# Redesigning an antibody Fv against glycogen branching enzyme

The target was a portion of the 1,4-alpha-glucan branching enzyme of Enterobacteriaceae, which introduces the branch points into glycogen. Nothing here was measured: all structures and outcomes are computational predictions.

Target sequence: MSNRIDKDVINALIAGHFADPFSVLGMHYTDAGLEVRALLPDATDVWVIEPKTGRKVGKLECLDSRGFFSGVLPRRKNPFRYQLAVTWHGQQNLN

Starting Fv: VH: QVHLVQSGAEVKKPGASVKVSCKASGYTFTGYEIHWVRQAPGQRLEWMGWIDMDTGVTRYSQKFQDRVTITRDTSASTAYMELSSLRSEDTAVYYCALLFMDEDGNITVIWGQGTMVTVSS VL: DIVMTQSPDSLAVSLGERATINCKSSQNLSDPDLDDIPLAWYQQKPGQPPKLLFYWVSDRASGVPDRFSGSGSGTDFTLTISSLQAEDVAVYYCHQDLNIPGTFGGGTKVEIK

Predicted structure:
Amino acid sequence: MSNRIDKDVINALIAGHFADPFSVLGMHYTDAGLEVRALLPDATDVWVIEPKTGRKVGKLECLDSRGFFSGVLPRRKNPFRYQLAVTWHGQQNLN
Amino acid sequence: QVHLVQSGAEVKKPGASVKVSCKASGYTFTGYEIHWVRQAPGQRLEWMGWIDMDTGVTRYSQKFQDRVTITRDTSASTAYMELSSLRSEDTAVYYCALLFMDEDGNITVIWGQGTMVTVSS
Amino acid sequence: DIVMTQSPDSLAVSLGERATINCKSSQNLSDPDLDDIPLAWYQQKPGQPPKLLFYWVSDRASGVPDRFSGSGSGTDFTLTISSLQAEDVAVYYCHQDLNIPGTFGGGTKVEIK
């Protein structure tokens, strides 16, 4: 698991008490690689999409059932503009 | 154990359309793409477009944009490629190819057997 | 479109000898946003669909014998067969997937001398 986020940080993000949510959420370069983290309550599947090609470039794992998702994008080293393809209780939307 | 089976050979007149099917069977990956690639006799492979089998998102080569439509039937695990306004230079073998990238970035590509389309007057 | 140029067009090699196939792209395939170069090699035997040999220049596809190797960077790429075997008679294509449309080289036909 590419999981380096403290549960106390996840709890604070969910409660809306974390002072700098974007230090955790979004796309970050880490020792494990380029990582994307998102808070998407009630989502079941989350994919990172490269907009210029429309291709899936990585899947996020659900690390907390309240909707904290994270994943390392394979073979990507620099941040780029991205979209998320999100499935909500058997319904898929592009965000 | 994934394999792709394409529909049979077609003979068409100029101006007609052709629709080629590509059925995936066996164990199928989640989130795979189907690409369409053609090869005219003695010529190089030429990419035409692809479809995401989950989302239905398509991208086309600009060369074929106005004449190609790629669709899918998720319940049948089948992709279709339709090429309209056929010309003699469209005579080729048309391949479908399954492309899947796993979570580690490893790539799997599986090709169908090819479908010969002949356009003659 | 990125033009992929292969050389030679055909190559005759004695069994057990080295075969070297070159591929040159019309632009640098390196992308500062990617760890690897999206350059692949395919083998196509007569009457058969293509088969993936390498992706990301040098990453071996499943089931590809150790005698095959892929290398290169920038605009210049090489597929090498260290000891040619009878089953290696085929046409070999390079392919770039940096930009849409992905494009193939013209192919290199490898035959036994």

The site on the target was rich in basic residues. It included a short loop, P51 to T53, the following strand with R55, K56 and V57, and another loop carrying R75, R76, K77 and N78. In the starting model, VH E33 and VL D97 formed salt bridges with target R55, VH D52 and VH D54 with target K56, and VL D36 and VL D59 with target R75. VH W50 lay against target G54 and R55, while CDR-L1 ran along the target's R75 to N78 loop.

Numbering is sequential along each chain rather than by an antibody scheme, and binder residues are marked VH or VL. Each variant was made from, and compared with, the best design up to that point, called the parent.

## Variant 1: CDR-H3 and the VL framework

The pair VH G105→R and VL Y55→G was predicted to be harmful. VH G105 had only grazed target P74 and R75, and VL Y55 had no consistent contact. The variant could not be placed reliably on the target. An arginine near target R75 may have been repelled, or removing a framework tyrosine may have left nearby loops less supported. Neither replacement was kept.

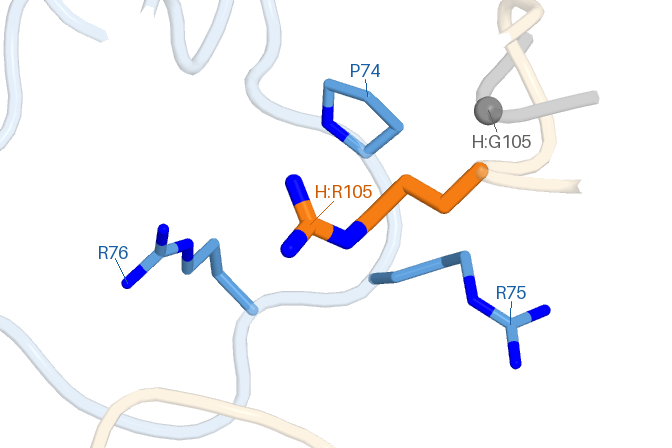
VH G105→R near target P74, R75 and R76, with the old side chain in gray, the new one in orange and target residues in blue. In every panel, a dashed line is a polar contact in that particular model; some don't hold up in repeat predictions, and the text doesn't count them.

## Variant 2: CDR-H3 and CDR-L1

VH E103→Y, VH G105→E, VH N106→E and VL D36→Q together came out behind in the prediction. In the parent, VH E103 sat near the like-charged target E61, VH G105 brushed target P74 and R75, VH N106 made no regular contact, and VL D36 paired with target R75. Removing the like-charge pairing looked sensible, but no dependable binding mode emerged, and the cause could not be traced to one replacement. The parent stayed.

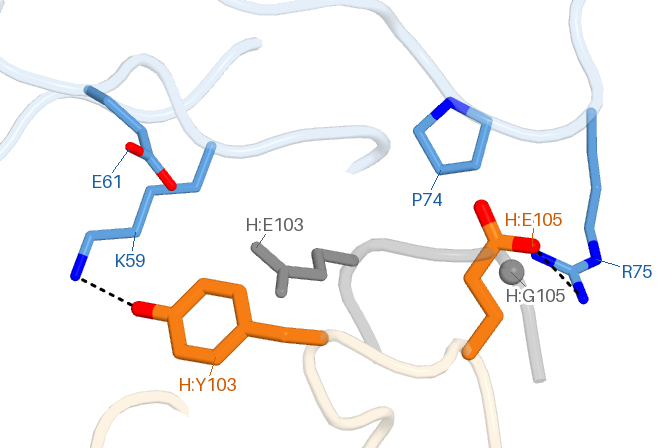
VH E103→Y and VH G105→E, with target K59, E61, P74 and R75.

## Variant 3: CDR-H2

VH R59→D was predicted to be harmless, with no real gain either. The arginine had hydrogen-bonded to the backbone of target P51 and T53 and rested against T53. Aspartate lost these contacts, while VL D36 gained some packing with target R75. Since even a charge reversal made little difference, the arginine's contacts were probably dispensable. The replacement was not carried forward.

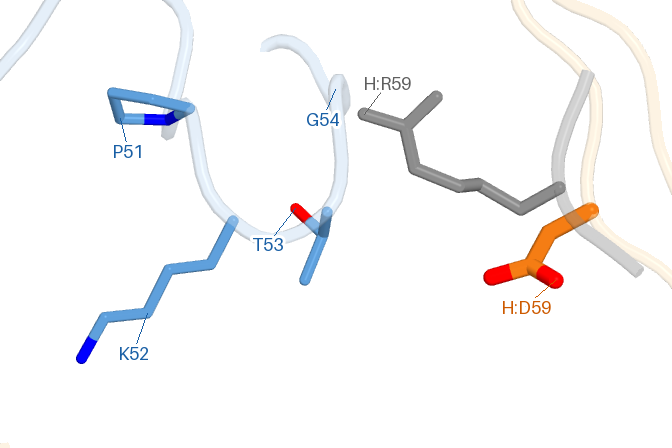
VH R59→D beside target P51, K52, T53 and G54.

## Variant 4: CDR-L1

VL D36→G came out far ahead in the prediction. The aspartate's salt bridge with target R75 disappeared, and glycine made only a glancing contact there. However, neighboring VL D35 gained a backbone hydrogen bond to that same arginine.

Glycine allows backbone angles that other residues find costly, so it may have let CDR-L1 settle more closely against the target loop. It also thinned out a crowded run of aspartates, and VL D59 was still available to pair with target R75. A salt bridge can evidently be worth less than a well-fitted backbone. This variant became the parent.

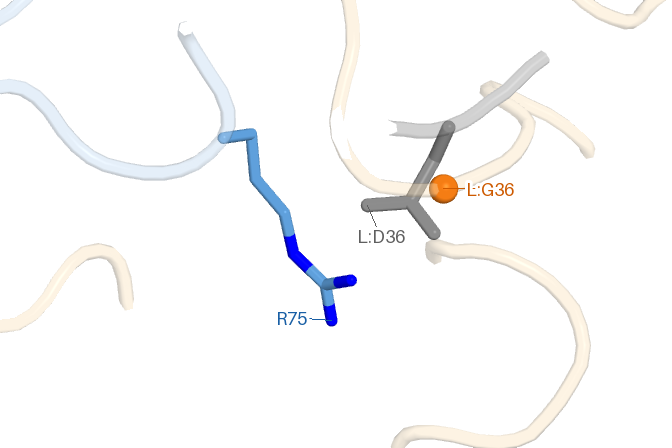
VL D36→G next to target R75.

## Variant 5: CDR-H1 and CDR-H3

The combination of VH T28→I, VH L99→Y, VH M101→L and VH N106→G was predicted to be helpful. VH L99 had hardly reached target R55, whereas the tyrosine packed against it. VH L101 kept the contact that methionine had made with target V57, and VH W50 showed added packing with target G54. VH positions 28 and 106 had no consistent target contact before or after.

An aromatic ring suits arginine because it can lie along the flat, charged end of the side chain. That makes the tyrosine a plausible contributor, though its effect was not isolated. All four replacements passed into the new parent.

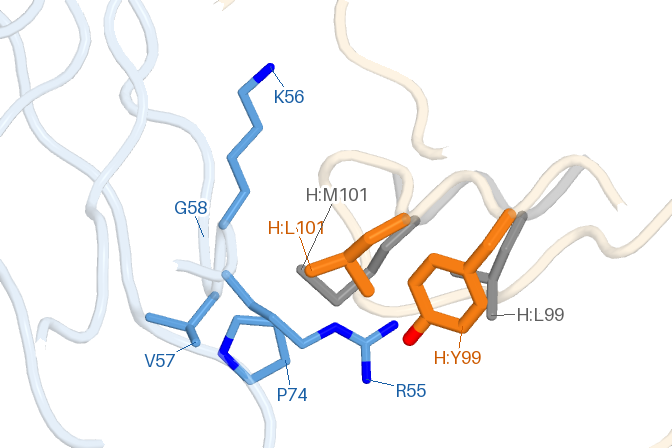
VH M101→L and VH L99→Y, with target R55, K56, V57, G58 and P74.

## Variant 6: CDR-L3

With VL N99→G, the prediction stayed about level. Neither asparagine nor glycine engaged the target consistently, and some added packing between VH R59 and target T53 brought no clear benefit. This side chain appeared to matter little, and the parent kept its asparagine.

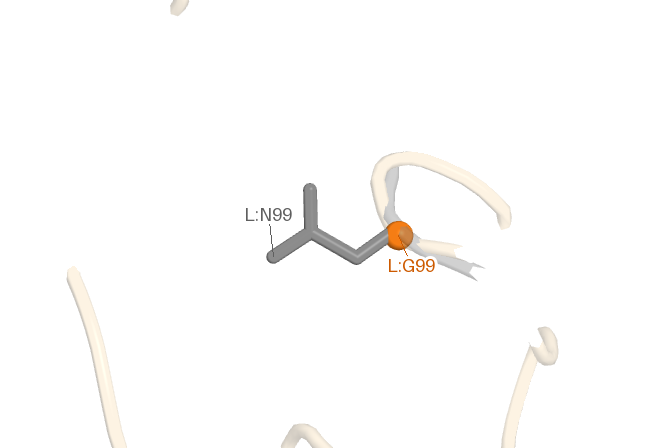
VL N99→G, with no target residue close enough to be drawn.

## Variant 7: CDR-H2

VH D52→N with VH V57→I came out behind in the prediction. VH D52 had formed a salt bridge with target K56, but asparagine only skimmed target G54 and K56. At VH position 57, valine and isoleucine were both in marginal contact with target G54. Asparagine is close to aspartate in shape but uncharged, so the lost charge pairing is the likelier explanation, although the replacements were not separated. Both were dropped.

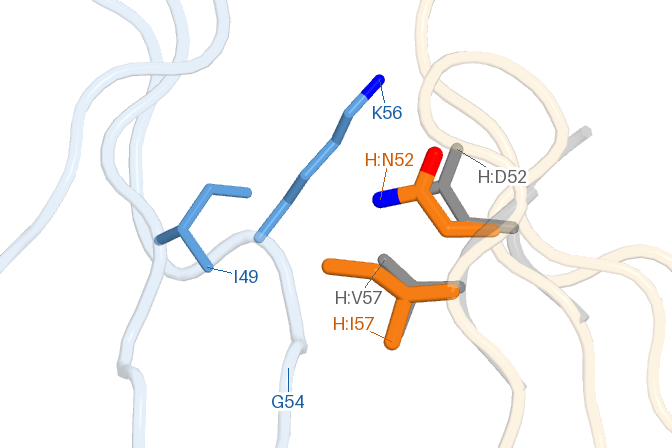
VH D52→N and VH V57→I near target I49, G54 and K56.

## Variant 8: CDR-H3

VH L101→W plus VH G105→S was predicted to be very harmful. Leucine had packed against target V57, and tryptophan spread across target W47, V57, G58 and P74. Meanwhile, VH Y99 lost its packing with target R55, and the serine lacked glycine's faint contact with target P74.

The bulky ring may have pushed CDR-H3 out of position, or the loop may have needed glycine's flexibility. Either way, covering more of the target did not make a better design, and the parent was retained.

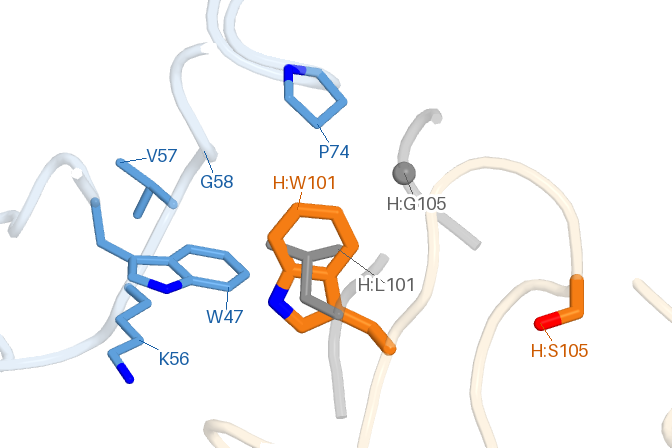
VH L101→W and VH G105→S, with target W47, K56, V57, G58 and P74.

## Variant 9: CDR-H3 and all three VL loops

VH Y99→T, VL L34→M, VL W56→F and VL D97→N fell far behind in the prediction. In the parent, VH Y99, VL L34 and VL W56 had packed against target R55, R76 and R75 respectively, and VL D97 had paired with target R55. No trustworthy complex was obtained for the variant. The VL replacements look conservative, but the set altered the partners of several arginines at once, and target R55 was deprived of both a ring and a charge. None was kept.

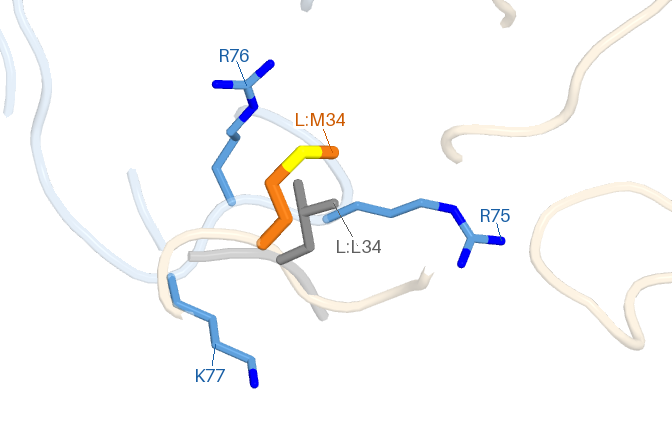
VL L34→M beside target R75, R76 and K77.

## Variant 10: all three VH loops

The prediction put VH T30→D, VH R59→K, VH Y99→E and VH L101→N far behind the parent. The Fv also adopted a different pose. VH Y99 and VH L101 had rested on target R55 and V57. Their successors both hydrogen-bonded with target N78, and VH N101 also packed against target N78 and F80. VH position 30 moved from the fringe of target W47 and K59 onto P79, and VH K59 lacked the arginine's bond to the backbone of target T53.

Making both CDR-H3 residues strongly polar may have removed the packing that held the original orientation. The variant was discarded.

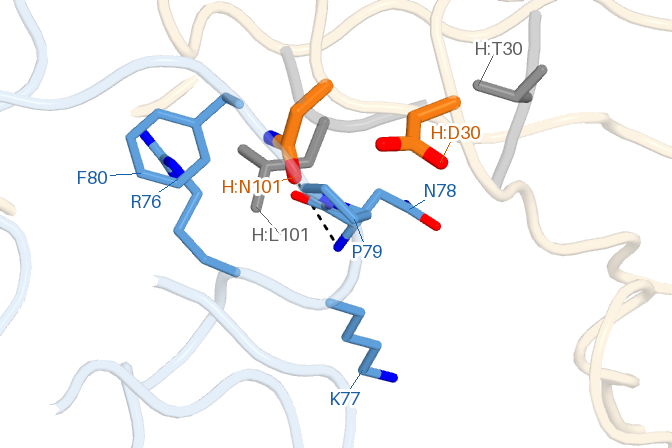
VH L101→N and VH T30→D with target R76, K77, N78, P79 and F80, the old binder being laid onto the new pose.

## Variant 11: CDR-H2

VH M53→R together with VH T55→N was predicted to be helpful. VH T55 had only brushed target A85, whereas asparagine hydrogen-bonded to target Q92. Its neighbor VH D54 gained a hydrogen bond to Q92 as well. VH position 53 had no consistent target contact as either methionine or arginine.

Asparagine and glutamine can each donate and accept hydrogen bonds, making them natural partners. The new bonds offer a reasonable explanation, but an indirect contribution from VH R53 cannot be excluded. Both replacements were carried forward in the new parent.

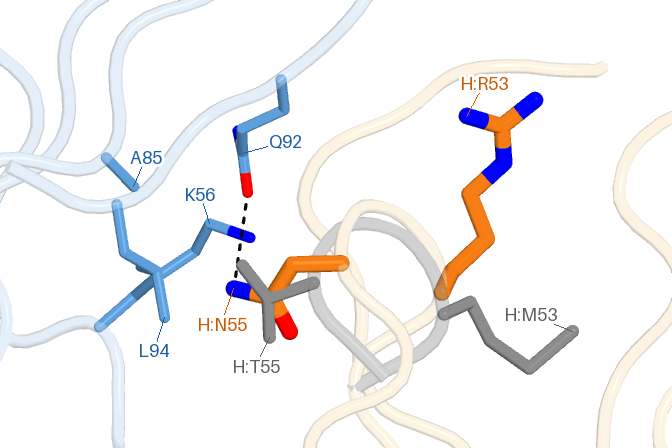
VH T55→N and VH M53→R, with target K56, A85, Q92 and L94.

## Variant 12: all three VH loops

As a set, VH G31→S, VH E33→Q, VH D52→Y and VH L101→Y were predicted to be strongly harmful. The parent's VH E33 and VH D52 had formed salt bridges with target R55 and K56. VH L101 had packed against target V57, and VH G31 had lightly touched target W47 and K56. The variant's placement was too uncertain to assign contacts. Removing acids that faced the basic strand while adding bulky rings probably spoiled both charge and shape matching. The parent was unchanged.

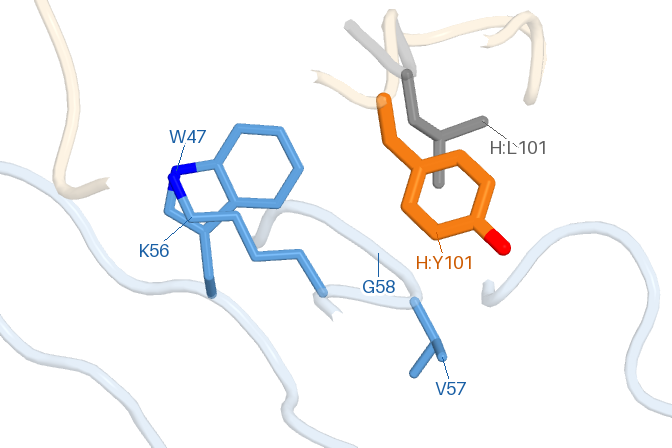
VH L101→Y near target W47, K56, V57 and G58.

## Variant 13: CDR-H2, CDR-H3 and CDR-L1

VH D54→F, VH Y99→I, VL P32→T and VL D33→Y came out well behind in the prediction, by a large margin. Phenylalanine lost the aspartate's salt bridge with target K56 and its contacts with Q92, and isoleucine lost the tyrosine's packing with target R55. VH N55 also let go of target Q92, and VH F100 of target W47.

On the VL side, the backbone hydrogen bonds to target N78 and K77 survived. VL Y33 traded the aspartate's hydrogen bond to target N78 for packing with N78 and F80, and VL I100 gained contact with target T53. The lost contacts were concentrated in VH, which suggests the damage lay mainly there. The set was rejected.

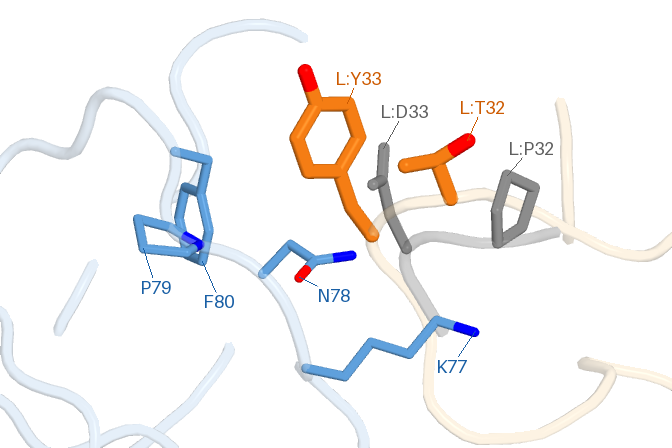
VL D33→Y and VL P32→T along target K77, N78, P79 and F80.

## Variant 14: CDR-L3

On its own, VL D97→F was predicted to be harmful. The salt bridge with target R55 vanished, and phenylalanine found no stable contact in its place. VH Y99 also lost its packing with R55, and VH N55 its hydrogen bond to target Q92. The aspartate may therefore have held the arginine where the tyrosine could meet it, steadying the wider interface. VL D97 stayed.

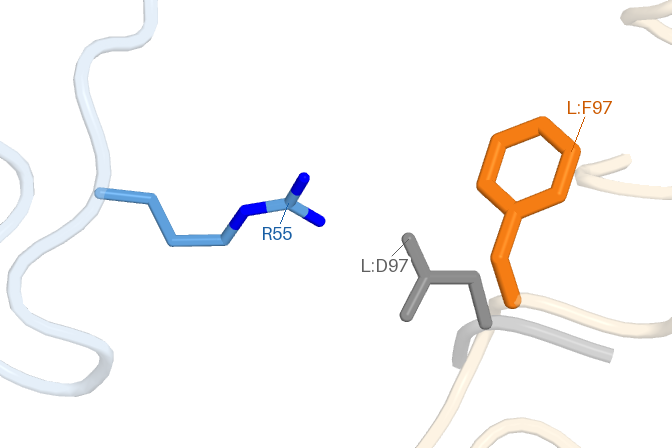
VL D97→F beside target R55.

## Variant 15: CDR-H1, CDR-H3, CDR-L1 and CDR-L2

Combining VH G31→R, VH Y99→I, VL G36→P and VL D59→N was predicted to be highly harmful. In the parent, VH G31 lay at the edge of target W47 and K56, VH Y99 packed against target R55, VL G36 grazed target R75, and VL D59 formed a salt bridge with it. No reliable pose was found for the variant. It put a positive charge near a lysine, removed a ring and an acid that served arginines, and probably stiffened CDR-L1. Any of these could have contributed, and none was kept.

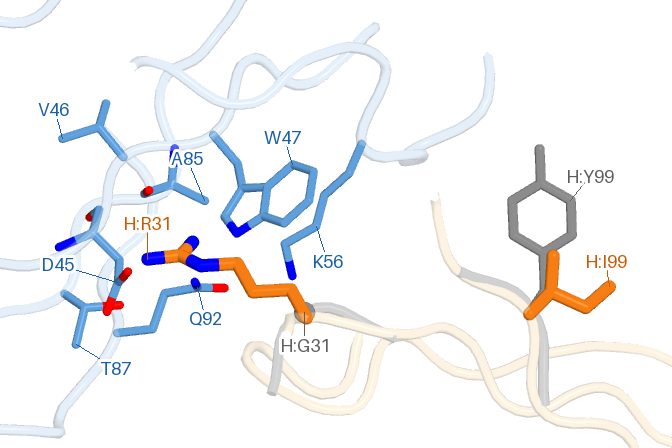
VH G31→R and VH Y99→I with target residues including W47, K56 and Q92, the variant being laid onto the earlier design's pose.

## Variant 16: CDR-H2 and CDR-L2

VH D54→L with VL D59→Y finished far behind in the prediction. VH D54 had paired with target K56 and both hydrogen-bonded to and packed against Q92, while VL D59 had paired with target R75. The variant yielded no convincing complex. Losing an acid at each of these separate basic patches is a plausible cause, though their shares are unknown. The parent was retained.

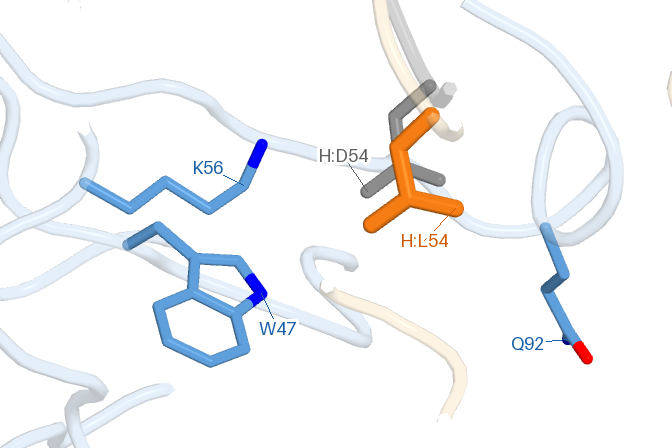
VH D54→L near target W47, K56 and Q92.

## The final design

The best design overall was variant 11, which came out far ahead of the start and had a confidently predicted interface. It carried VH T28→I, VH M53→R, VH T55→N, VH L99→Y, VH M101→L, VH N106→G and VL D36→G.

Final Fv: VH: QVHLVQSGAEVKKPGASVKVSCKASGYIFTGYEIHWVRQAPGQRLEWMGWIDRDNGVTRYSQKFQDRVTITRDTSASTAYMELSSLRSEDTAVYYCALYFLDEDGGITVIWGQGTMVTVSS VL: DIVMTQSPDSLAVSLGERATINCKSSQNLSDPDLDGIPLAWYQQKPGQPPKLLFYWVSDRASGVPDRFSGSGSGTDFTLTISSLQAEDVAVYYCHQDLNIPGTFGGGTKVEIK

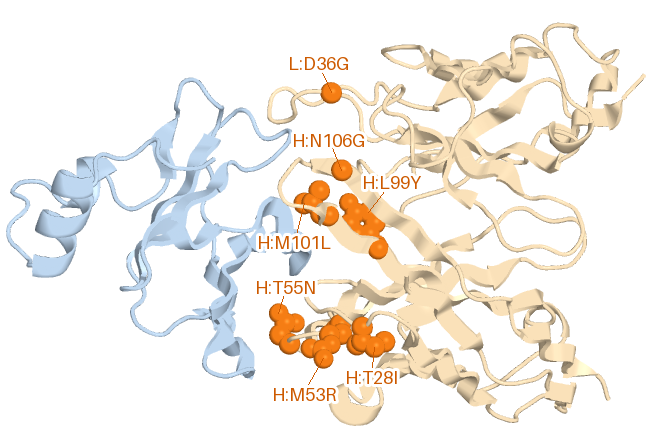
The final complex, with the target in pale blue, the binder in pale orange and side chains that differ from the start as orange spheres.

## What this target wants from a binder

The predictions favored acids and aromatic rings arranged around the target's basic side chains. Target R55 was held by VH E33 and VL D97, with VH W50 and VH Y99 packed against it. Target K56 was met by VH D52 and VH D54, and target R75 by VL D59 and VL W56. Among the acids that stayed, only VL D97 was tested alone, so the case for the others rests on combined replacements and modelled contacts.

Along the target's R75 to N78 loop, the predictions favored backbone fit, with VL residues 32 to 35 lying close and glycine rather than aspartate at VL 36. Elsewhere, the preferred design had a medium-sized aliphatic residue at VH 101 against target V57, an aromatic at VH 100 against target W47, and small hydrogen-bonding side chains at VH 54 and VH 55 facing target Q92. VH 59 and VL 99 each tolerated a replacement.

The predictions argue against neutralizing the remaining salt-bridging acids, removing the ring at VH 99, placing a large aromatic or a small polar residue at VH 101, or replacing the glycines at VH 31 and VH 105, although most of these changes were seen only in combination. Extra contact was not worth having when the arrangement around target R55 was lost with it.